Target, a bacterial N-acetyltransferase: MSFNVTDDHPLPDGYALHVGVPDVAAYCRLRTTSGLTPRSLQAARTGLPNTLYGVHVAHGSDIVGMGRMIGDGALFIHIVDIAVEPAHHGQGIGSAIVGAIMRHIRAVIPAETYVSLMANGGAWRLYERFGFENVFPDARGMATWISAQ

Starting design, a 94-residue minibinder: MRKELEKMTVKELHEKSDEIGDEADELAKENGVEIDDKLLDLAFDLAQALSSNSGGGGEEMLEEAYKNLDKEDVVETVEKMVELFEEFVEEIKQ

Computed backbone of the complex, before any changes:
Amino acid sequence: MSFNVTDDHPLPDGYALHVGVPDVAAYCRLRTTSGLTPRSLQAARTGLPNTLYGVHVAHGSDIVGMGRMIGDGALFIHIVDIAVEPAHHGQGIGSAIVGAIMRHIRAVIPAETYVSLMANGGAWRLYERFGFENVFPDARGMATWISAQ
Amino acid sequence: MRKELEKMTVKELHEKSDEIGDEADELAKENGVEIDDKLLDLAFDLAQALSSNSGGGGEEMLEEAYKNLDKEDVVETVEKMVELFEEFVEEIKQ
């Protein structure tokens, strides 16, 4: 198995990958239409500017995919918000997004940095091709949502 | 096959896609081959669409996420996955 550490995943004609997170409205729409938990406009407005590196994929005038990483750029980085519009599944958009993030990481992030993510469902298979490992049982993923009071 | 998928809920379709991915992975490992890239892409893209199942989410958020998915798009994705999986199985038998 040598679907290796190379991160080049070209998109089909008609698709273009761009550096930058989508605008707040497109971000919230993509979370919703891709089946991720919805986020409020206010949360997106607050959170997106704290992105360390992000990308989005366009098809014509439509934004049909996104991904971003957050963190301090040297100690810990976390990959979040990978989303692909369902009508555009199977075009390699998810791979292109992860590939772009990994290319950036390998180019500018120090070798000692710990990069993590939460792989949803069967997504772990593709992430393994990018060099990610399941850390269980040495560590467990732990998560919670902060509830309104 | 499409008619059978159309009868399923979005949750059931997601579960079926995970089953296909698991079966394809097991077959690939047993036979020393790689899963088809298109099948892997479809599985990845759909899995991201349903990430609300990654734990820590409230039940209400999960139900909202499922309601927001376009079922026809999910059916089409799973249909393509079934087709590619069946082709993968046939290639191994040869």

The binder's helix 3 lies across the site, with F44 against target I82, V98, L126 and Y127. On one side, binder D22 and D37 form salt bridges with target R125 and R129, respectively. On the other, binder helices 4 and 5 and the loop between them meet the target's T32–P38 stretch and its P86–H89 loop. All structures and binding effects here are computed estimates that have not been tested experimentally.

Each trial mutates the reference, meaning the best binder so far.

Trial 1. Binder loop residue S52 has no steady contact with the target. How does binding shift, if at all, with S52→G?

Result: Predicted binding shifts downward, and the starting design remains the reference. The variant cannot be placed on the target reliably, so its contacts offer no explanation.

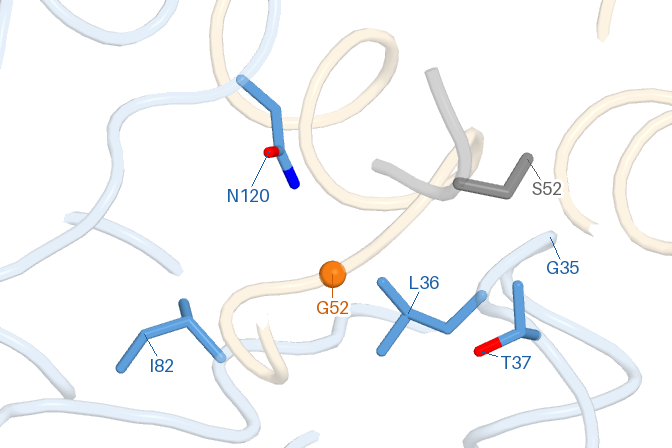
S52→G is overlaid on the earlier pose near target G35, L36, T37, I82 and N120, with the old side chain gray, the new residue orange and the target blue. Throughout, dashed lines are the polar contacts of just the one model drawn; the text counts only contacts that most of the models share.

Trial 2. Is binding preserved when the same serine becomes a large aromatic residue, S52→Y?

Result: Yes, it is predicted to be essentially preserved, and the reference stays. Y52 only grazes target N120 and W145, suggesting that the ring finds room but little to grip.

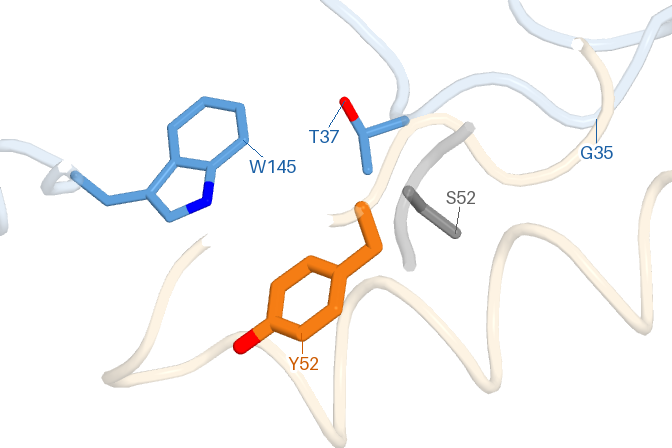
S52→Y is shown with target G35, T37 and W145.

Trial 3. Next to S52, S51 in helix 3 lightly brushes target G35, L36 and N120. How do S51→V and S52→R together alter the interaction?

Result: The modeled interaction is greatly diminished, and both are discarded. No reliable pose emerges. Added bulk or charge may disturb the fit, but neither mutation can be singled out.

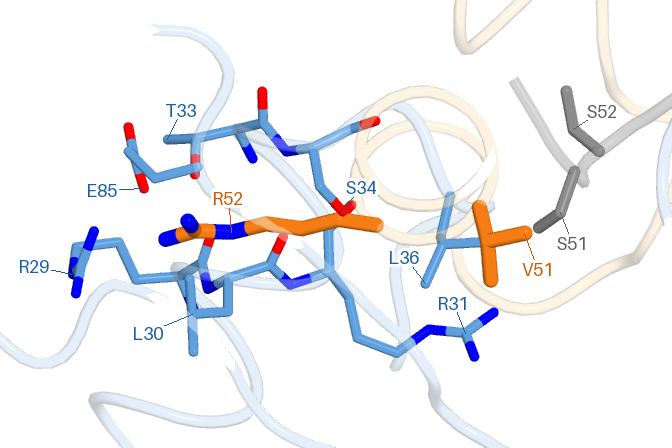
S51→V and S52→R are overlaid on the earlier pose near target R31, T33, S34 and L36.

Trial 4. Y66 in helix 4 makes no lasting target contact. Which binds more strongly, the Y66→W variant or the reference?

Result: The variant is predicted to be stronger and becomes the reference. W66 only skims target G35. Elsewhere, binder N53, S54 and T77 gain packing against target I82, V80 and H89, respectively, while binder E64 leaves target P38. The larger ring may act indirectly, by changing how the binder sits.

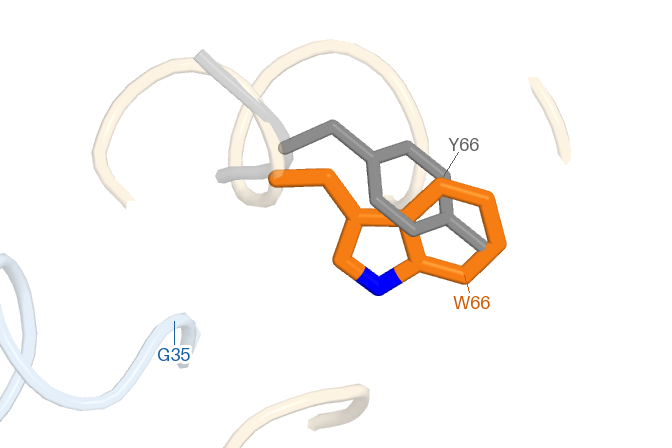
Y66→W is shown with target G35.

Trial 5. A43 in helix 3 has no steady partner, while the S52 backbone now hydrogen-bonds to target N120. Do A43→D and S52→G weaken or strengthen binding?

Result: They strengthen predicted binding greatly, and both are carried forward. D43 forms a salt bridge with target R125, and G52 keeps the backbone bond. Binder Q48 and N53 gain hydrogen bonds to the target's I82 backbone and T37, respectively, though some contacts with target V84 and H89 go. The new charge pair is a plausible cause, but A43→D is not tested alone.

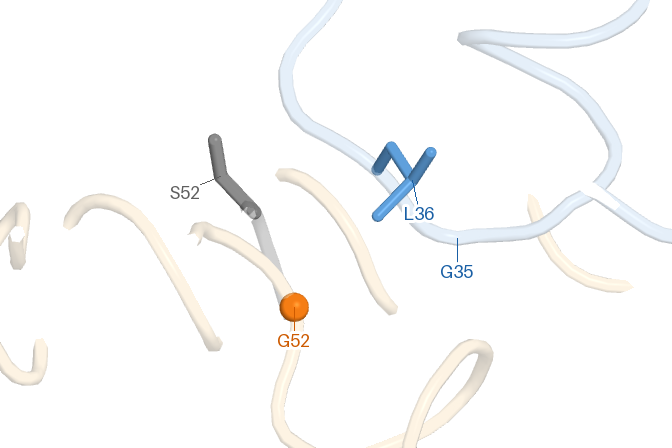
S52→G is shown near target G35 and L36, with the old binder overlaid on the new pose.

Trial 6. D43 pairs with target R125, and loop residue L69 rests against target S34 and G35. How is binding affected by D43→E with L69→N?

Result: Predicted binding falls sharply, and the reference stays. E43 keeps the salt bridge and reaches target G122, while N69 hydrogen-bonds to the backbone of target T33 and S34. Binder Q48 loses its bond to target I82. The new polar contacts may not repay the lost leucine packing, or the longer acid may displace helix 3.

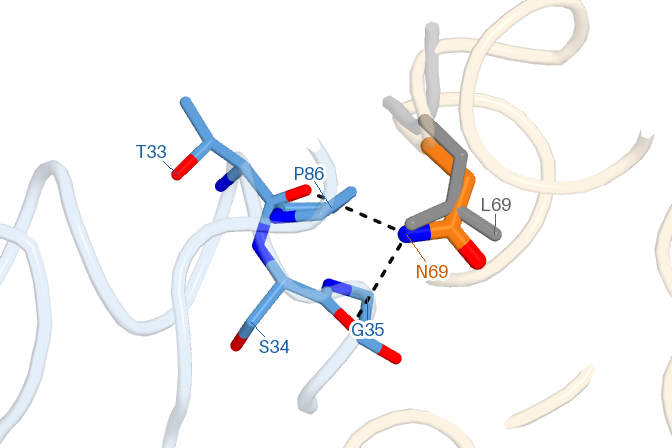
L69→N is shown with target T33, S34, G35 and P86.

Trial 7. D37 in helix 3 forms a salt bridge with target R129, and D73 in helix 5 lies against target P86 and A87. Is binding preserved with D37→E and D73→G?

Result: No, it is predicted to be much reduced, and neither is kept. E37 merely brushes target H9 and R129, and G73 hardly reaches its old partners. Keeping the charge at 37 apparently does not secure the bridge, and glycine has no side chain to pack. Either loss could matter.

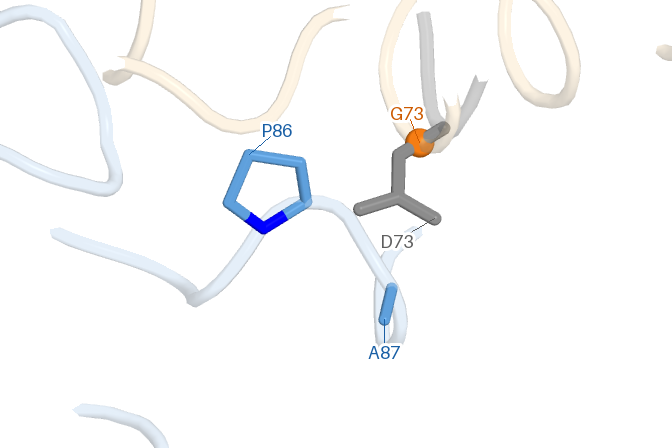
D73→G is shown with target P86 and A87.

Trial 8. The backbone of loop residue I35 hydrogen-bonds to target R129, and D41 in helix 3 hydrogen-bonds to target S95. How do I35→V and D41→E alter the interaction?

Result: The computed interaction is severely diminished, so the reference stands. Both bonds disappear, leaving V35 in faint contact with target R129, and E41 with target G90, G92 and S95. These chemically mild mutations may upset the spacing that hydrogen bonds need.

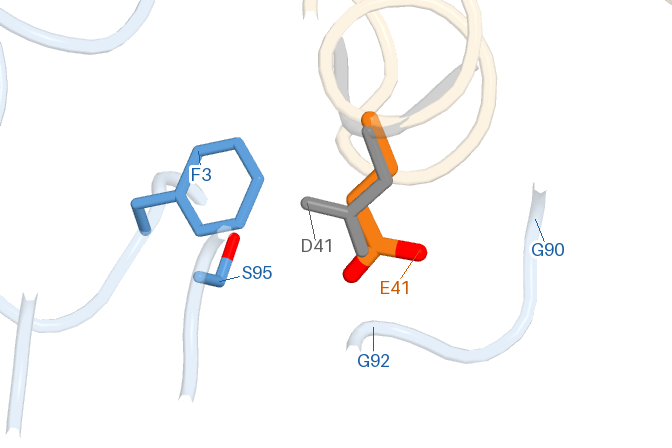
D41→E is shown with target F3, G90, G92 and S95.

Trial 9. H14 in helix 2 has no steady target contact, whereas Q48 in helix 3 hydrogen-bonds to the target's I82 backbone and N120. Which binds more strongly, the reference or a variant with H14→N and Q48→S?

Result: The reference, by a wide predicted margin, so it stays. N14 remains unengaged, and S48 keeps neither bond. Serine is probably too short to span the gap, although an effect from position 14 cannot be excluded.

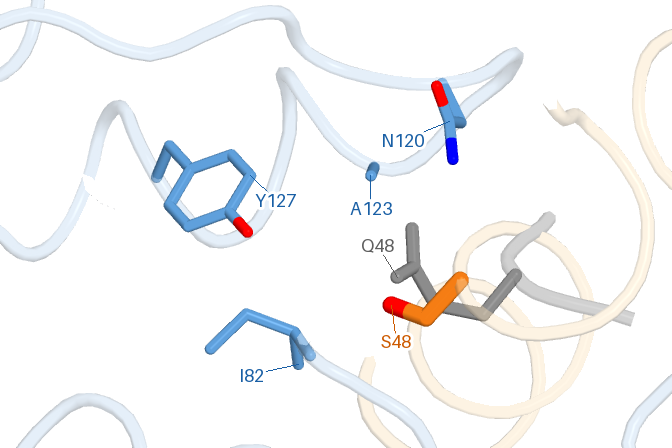
Q48→S is shown with target I82, N120, A123 and Y127.

Trial 10. K29 in helix 2 grazes target W124, and loop residue E34 both packs against target R129 and forms a salt bridge with it. Do K29→A and E34→Y weaken or strengthen binding?

Result: Neither; predicted binding is about steady, and the reference is unchanged. A29 has no lasting contact, and Y34 still lies against target R129 without the bridge. This suggests that packing can suffice at position 34.

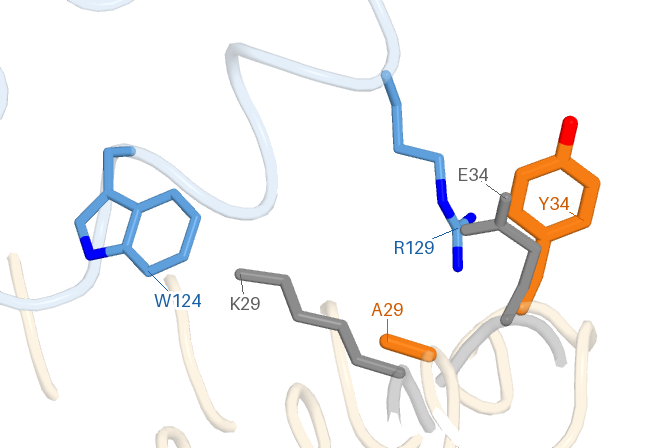
K29→A and E34→Y are shown with target W124 and R129.

Trial 11. Loop residue S54 has no steady partner in the current reference, and L69 sits against target S34 and G35. How is binding affected by S54→H with L69→N?

Result: The predicted effect is strongly negative, and both are dropped. H54 finds no partner, and N69 only skims target G35. Binder D73 and T77 also lose packing against target A87 and H89. A second large drop involving L69→N casts suspicion on it, though neither trial isolates it.

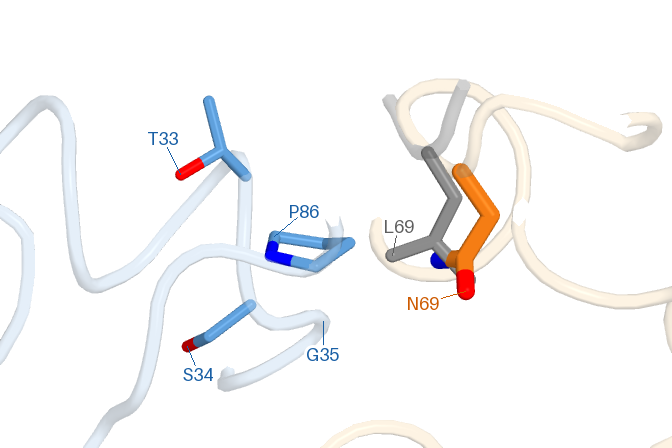
L69→N is shown with target T33, S34, G35 and P86.

Trial 12. S51 in helix 3 now packs against target N120. How does binding shift, if at all, with S51→K?

Result: Predicted binding shifts far downward, and serine stays. K51 contacts target N120 and G121 and adds a backbone hydrogen bond to N120, while binder N53 loses its bond to target T37. The contacts do not clearly explain so large a drop. Taken with trial 3, it hints that position 51 suits a small residue.

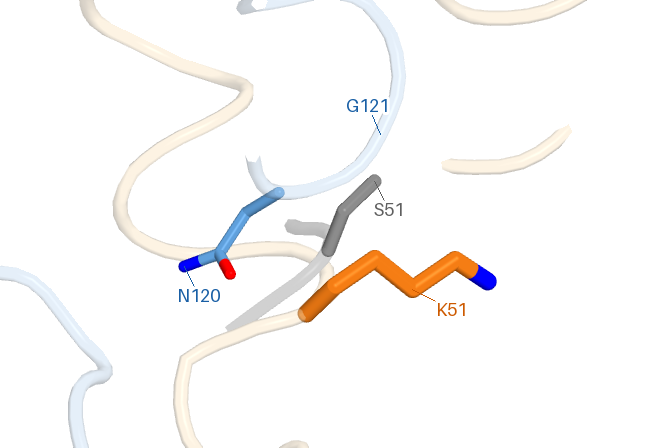
S51→K is shown with target N120 and G121.

Trial 13. E34 has its packing and salt bridge with target R129. Loop residue N53 hydrogen-bonds to target T37 and lies against both T37 and W145. Is binding preserved with E34→L and N53→G?

Result: It is preserved and improved in the prediction, and this variant becomes the reference. L34 keeps the packing against target R129, while the G53 backbone hydrogen-bonds to the target's G35 backbone and T37. Glycine may let the loop settle closer, but the two mutations' contributions cannot be separated.

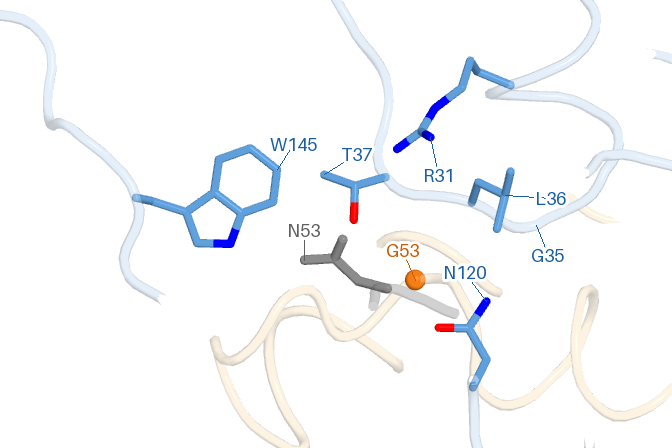
N53→G is shown with target G35, L36, T37, N120 and W145.

Trial 14. D43 lies against target R125 in a salt bridge, and M61 in helix 4 rests on target W145. How do D43→A and M61→A alter the interaction?

Result: The modeled interaction is greatly diminished, and neither is retained. A43 has no steady contact, A61 just brushes target T37, and binder G53 loses both hydrogen bonds. Removing a charge pair and a hydrophobic contact together probably loosens both sides of the interface.

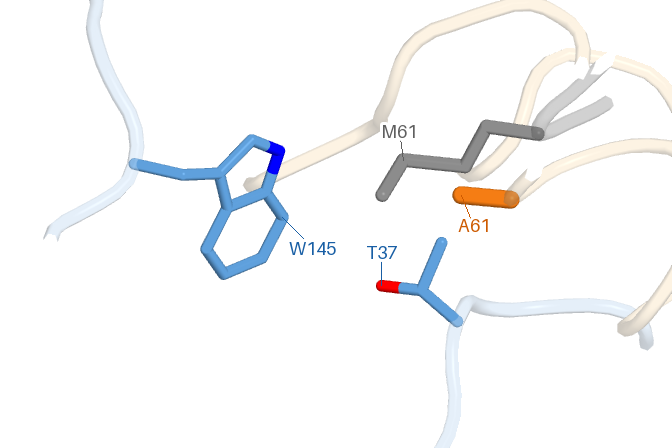
M61→A is shown with target T37 and W145.

Trial 15. S54 now lightly touches target T37 and W145, and A65 in helix 4 grazes target G35 and L36. Which binds more strongly, the reference or a variant with S54→D and A65→N?

Result: Neither; they are predicted to be about equivalent, and the reference stays. D54 forms a salt bridge with target R31 but sits near the like charge of target D81. N65 packs against target L36 and T37 and hydrogen-bonds to T37, while binder G53 loses its bonds. Gains and costs seem to cancel.

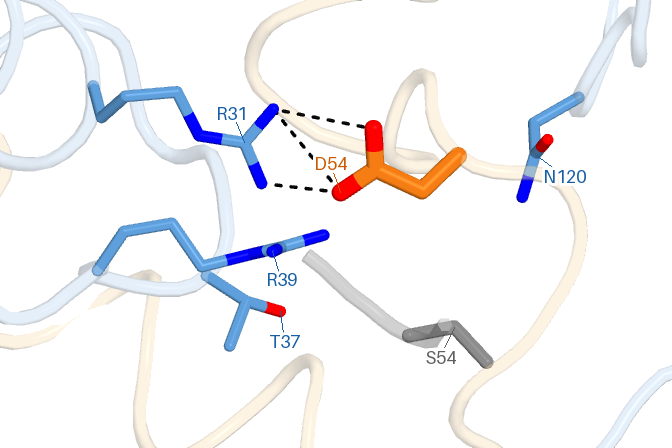
S54→D is shown near target R31, T37, R39 and N120, with the old binder overlaid on the new pose.

Trial 16. D18 in helix 2 makes no lasting target contact. Does D18→L weaken or strengthen binding?

Result: It weakens predicted binding greatly and is not kept. L18 reaches target G121, and a few contacts appear elsewhere. However, binder Q48 and T77 lose hydrogen bonds to target I82 and H89, and binder A47 leaves target G122. The leucine may draw the binder into a less favorable position.

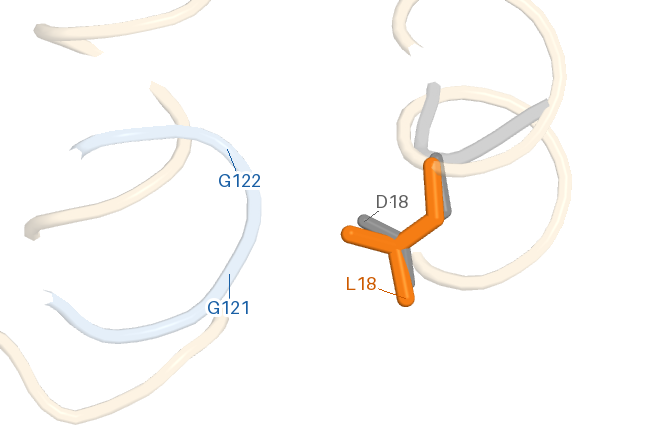
D18→L is shown with target G121 and G122.

Trial 17. D22 in helix 2 forms a salt bridge with target R125. How is binding affected by D22→S?

Result: Predicted binding hardly changes, and the reference stands. S22 only grazes the arginine, and binder D25 leaves target W124. This bridge seems dispensable, perhaps because binder D43 also pairs with R125.

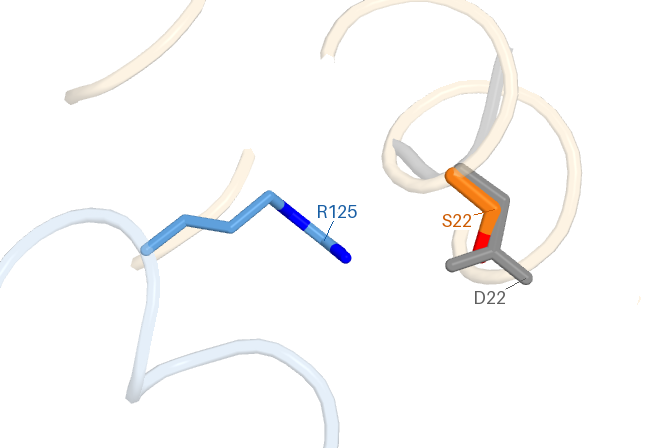
D22→S is shown with target R125.

Trial 18. L69 still rests against target S34 and G35. How does binding shift, if at all, with another hydrophobic residue there, L69→M?

Result: Predicted binding shifts steeply downward, and leucine stays. M69 touches the same residues, but binder G53 loses both hydrogen bonds and binder Q48 loses its bond to target N120. New contacts, including a salt bridge from binder D18 to target R125, apparently do not compensate. Leucine's branched shape may help seat the binder, which would also fit both L69→N trials.

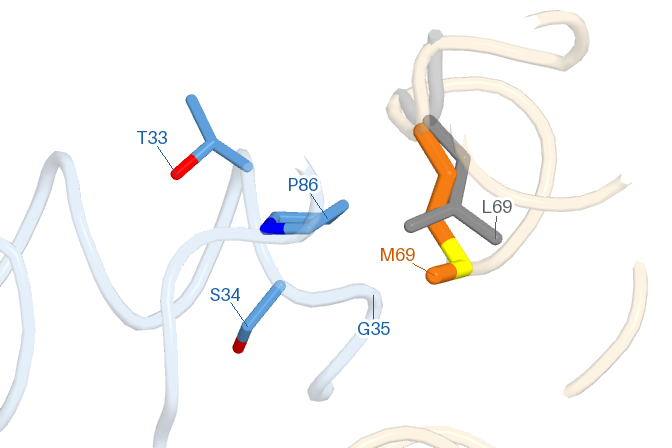
L69→M is shown with target T33, S34, G35 and P86.

The best design overall comes from trial 13. It carries E34→L, A43→D, S52→G, N53→G and Y66→W, has a confidently modeled interface, and is predicted to bind far better than the start.

Final design: MRKELEKMTVKELHEKSDEIGDEADELAKENGVLIDDKLLDLDFDLAQALSGGSGGGGEEMLEEAWKNLDKEDVVETVEKMVELFEEFVEEIKQ

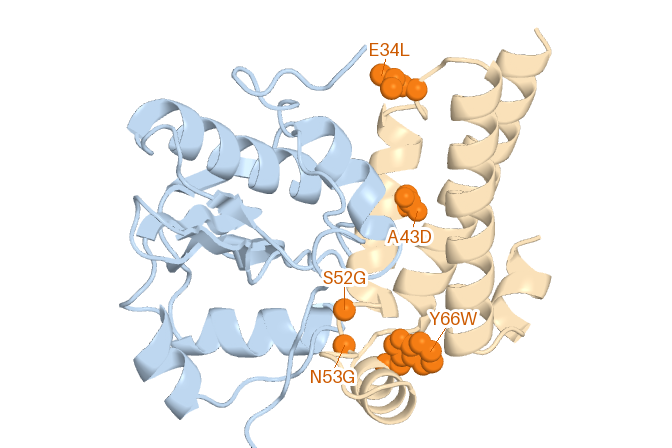
The whole final complex is shown with the target pale blue, the binder pale orange and the side chains that differ from the start as orange spheres.

For this target, the predictions favor a binder centered on helix 3. Its hydrophobic L40, F44 and A47, which no trial mutates, cover the patch around target I82, A123, L126 and Y127. Around them, the favored residues are aspartates at 37, 41 and 43, facing target R129, S95 and R125, and a glutamine at 48 long enough to reach target I82 and N120. Toward the edges, they are leucine at 69, a small serine at 51, glycine at 53 with its backbone bonds, and tryptophan at 66, along with M61 against target W145 and D73 against target P86 and A87. Of these, only positions 51, 66 and 69 are tested singly, so the other preferences are less certain.

Binder positions 22 and 34 appear able to do without their charge, with 34 accepting leucine or tyrosine against target R129. The predictions disfavor lysine at 51, leucine at 18 and even a similar replacement for L69. More tentatively, they disfavor lengthening the helix 3 aspartates to glutamate or trimming D43, Q48, M61 or D73. An added contact appears to be worth little when it disturbs the hydrogen bonds already in place.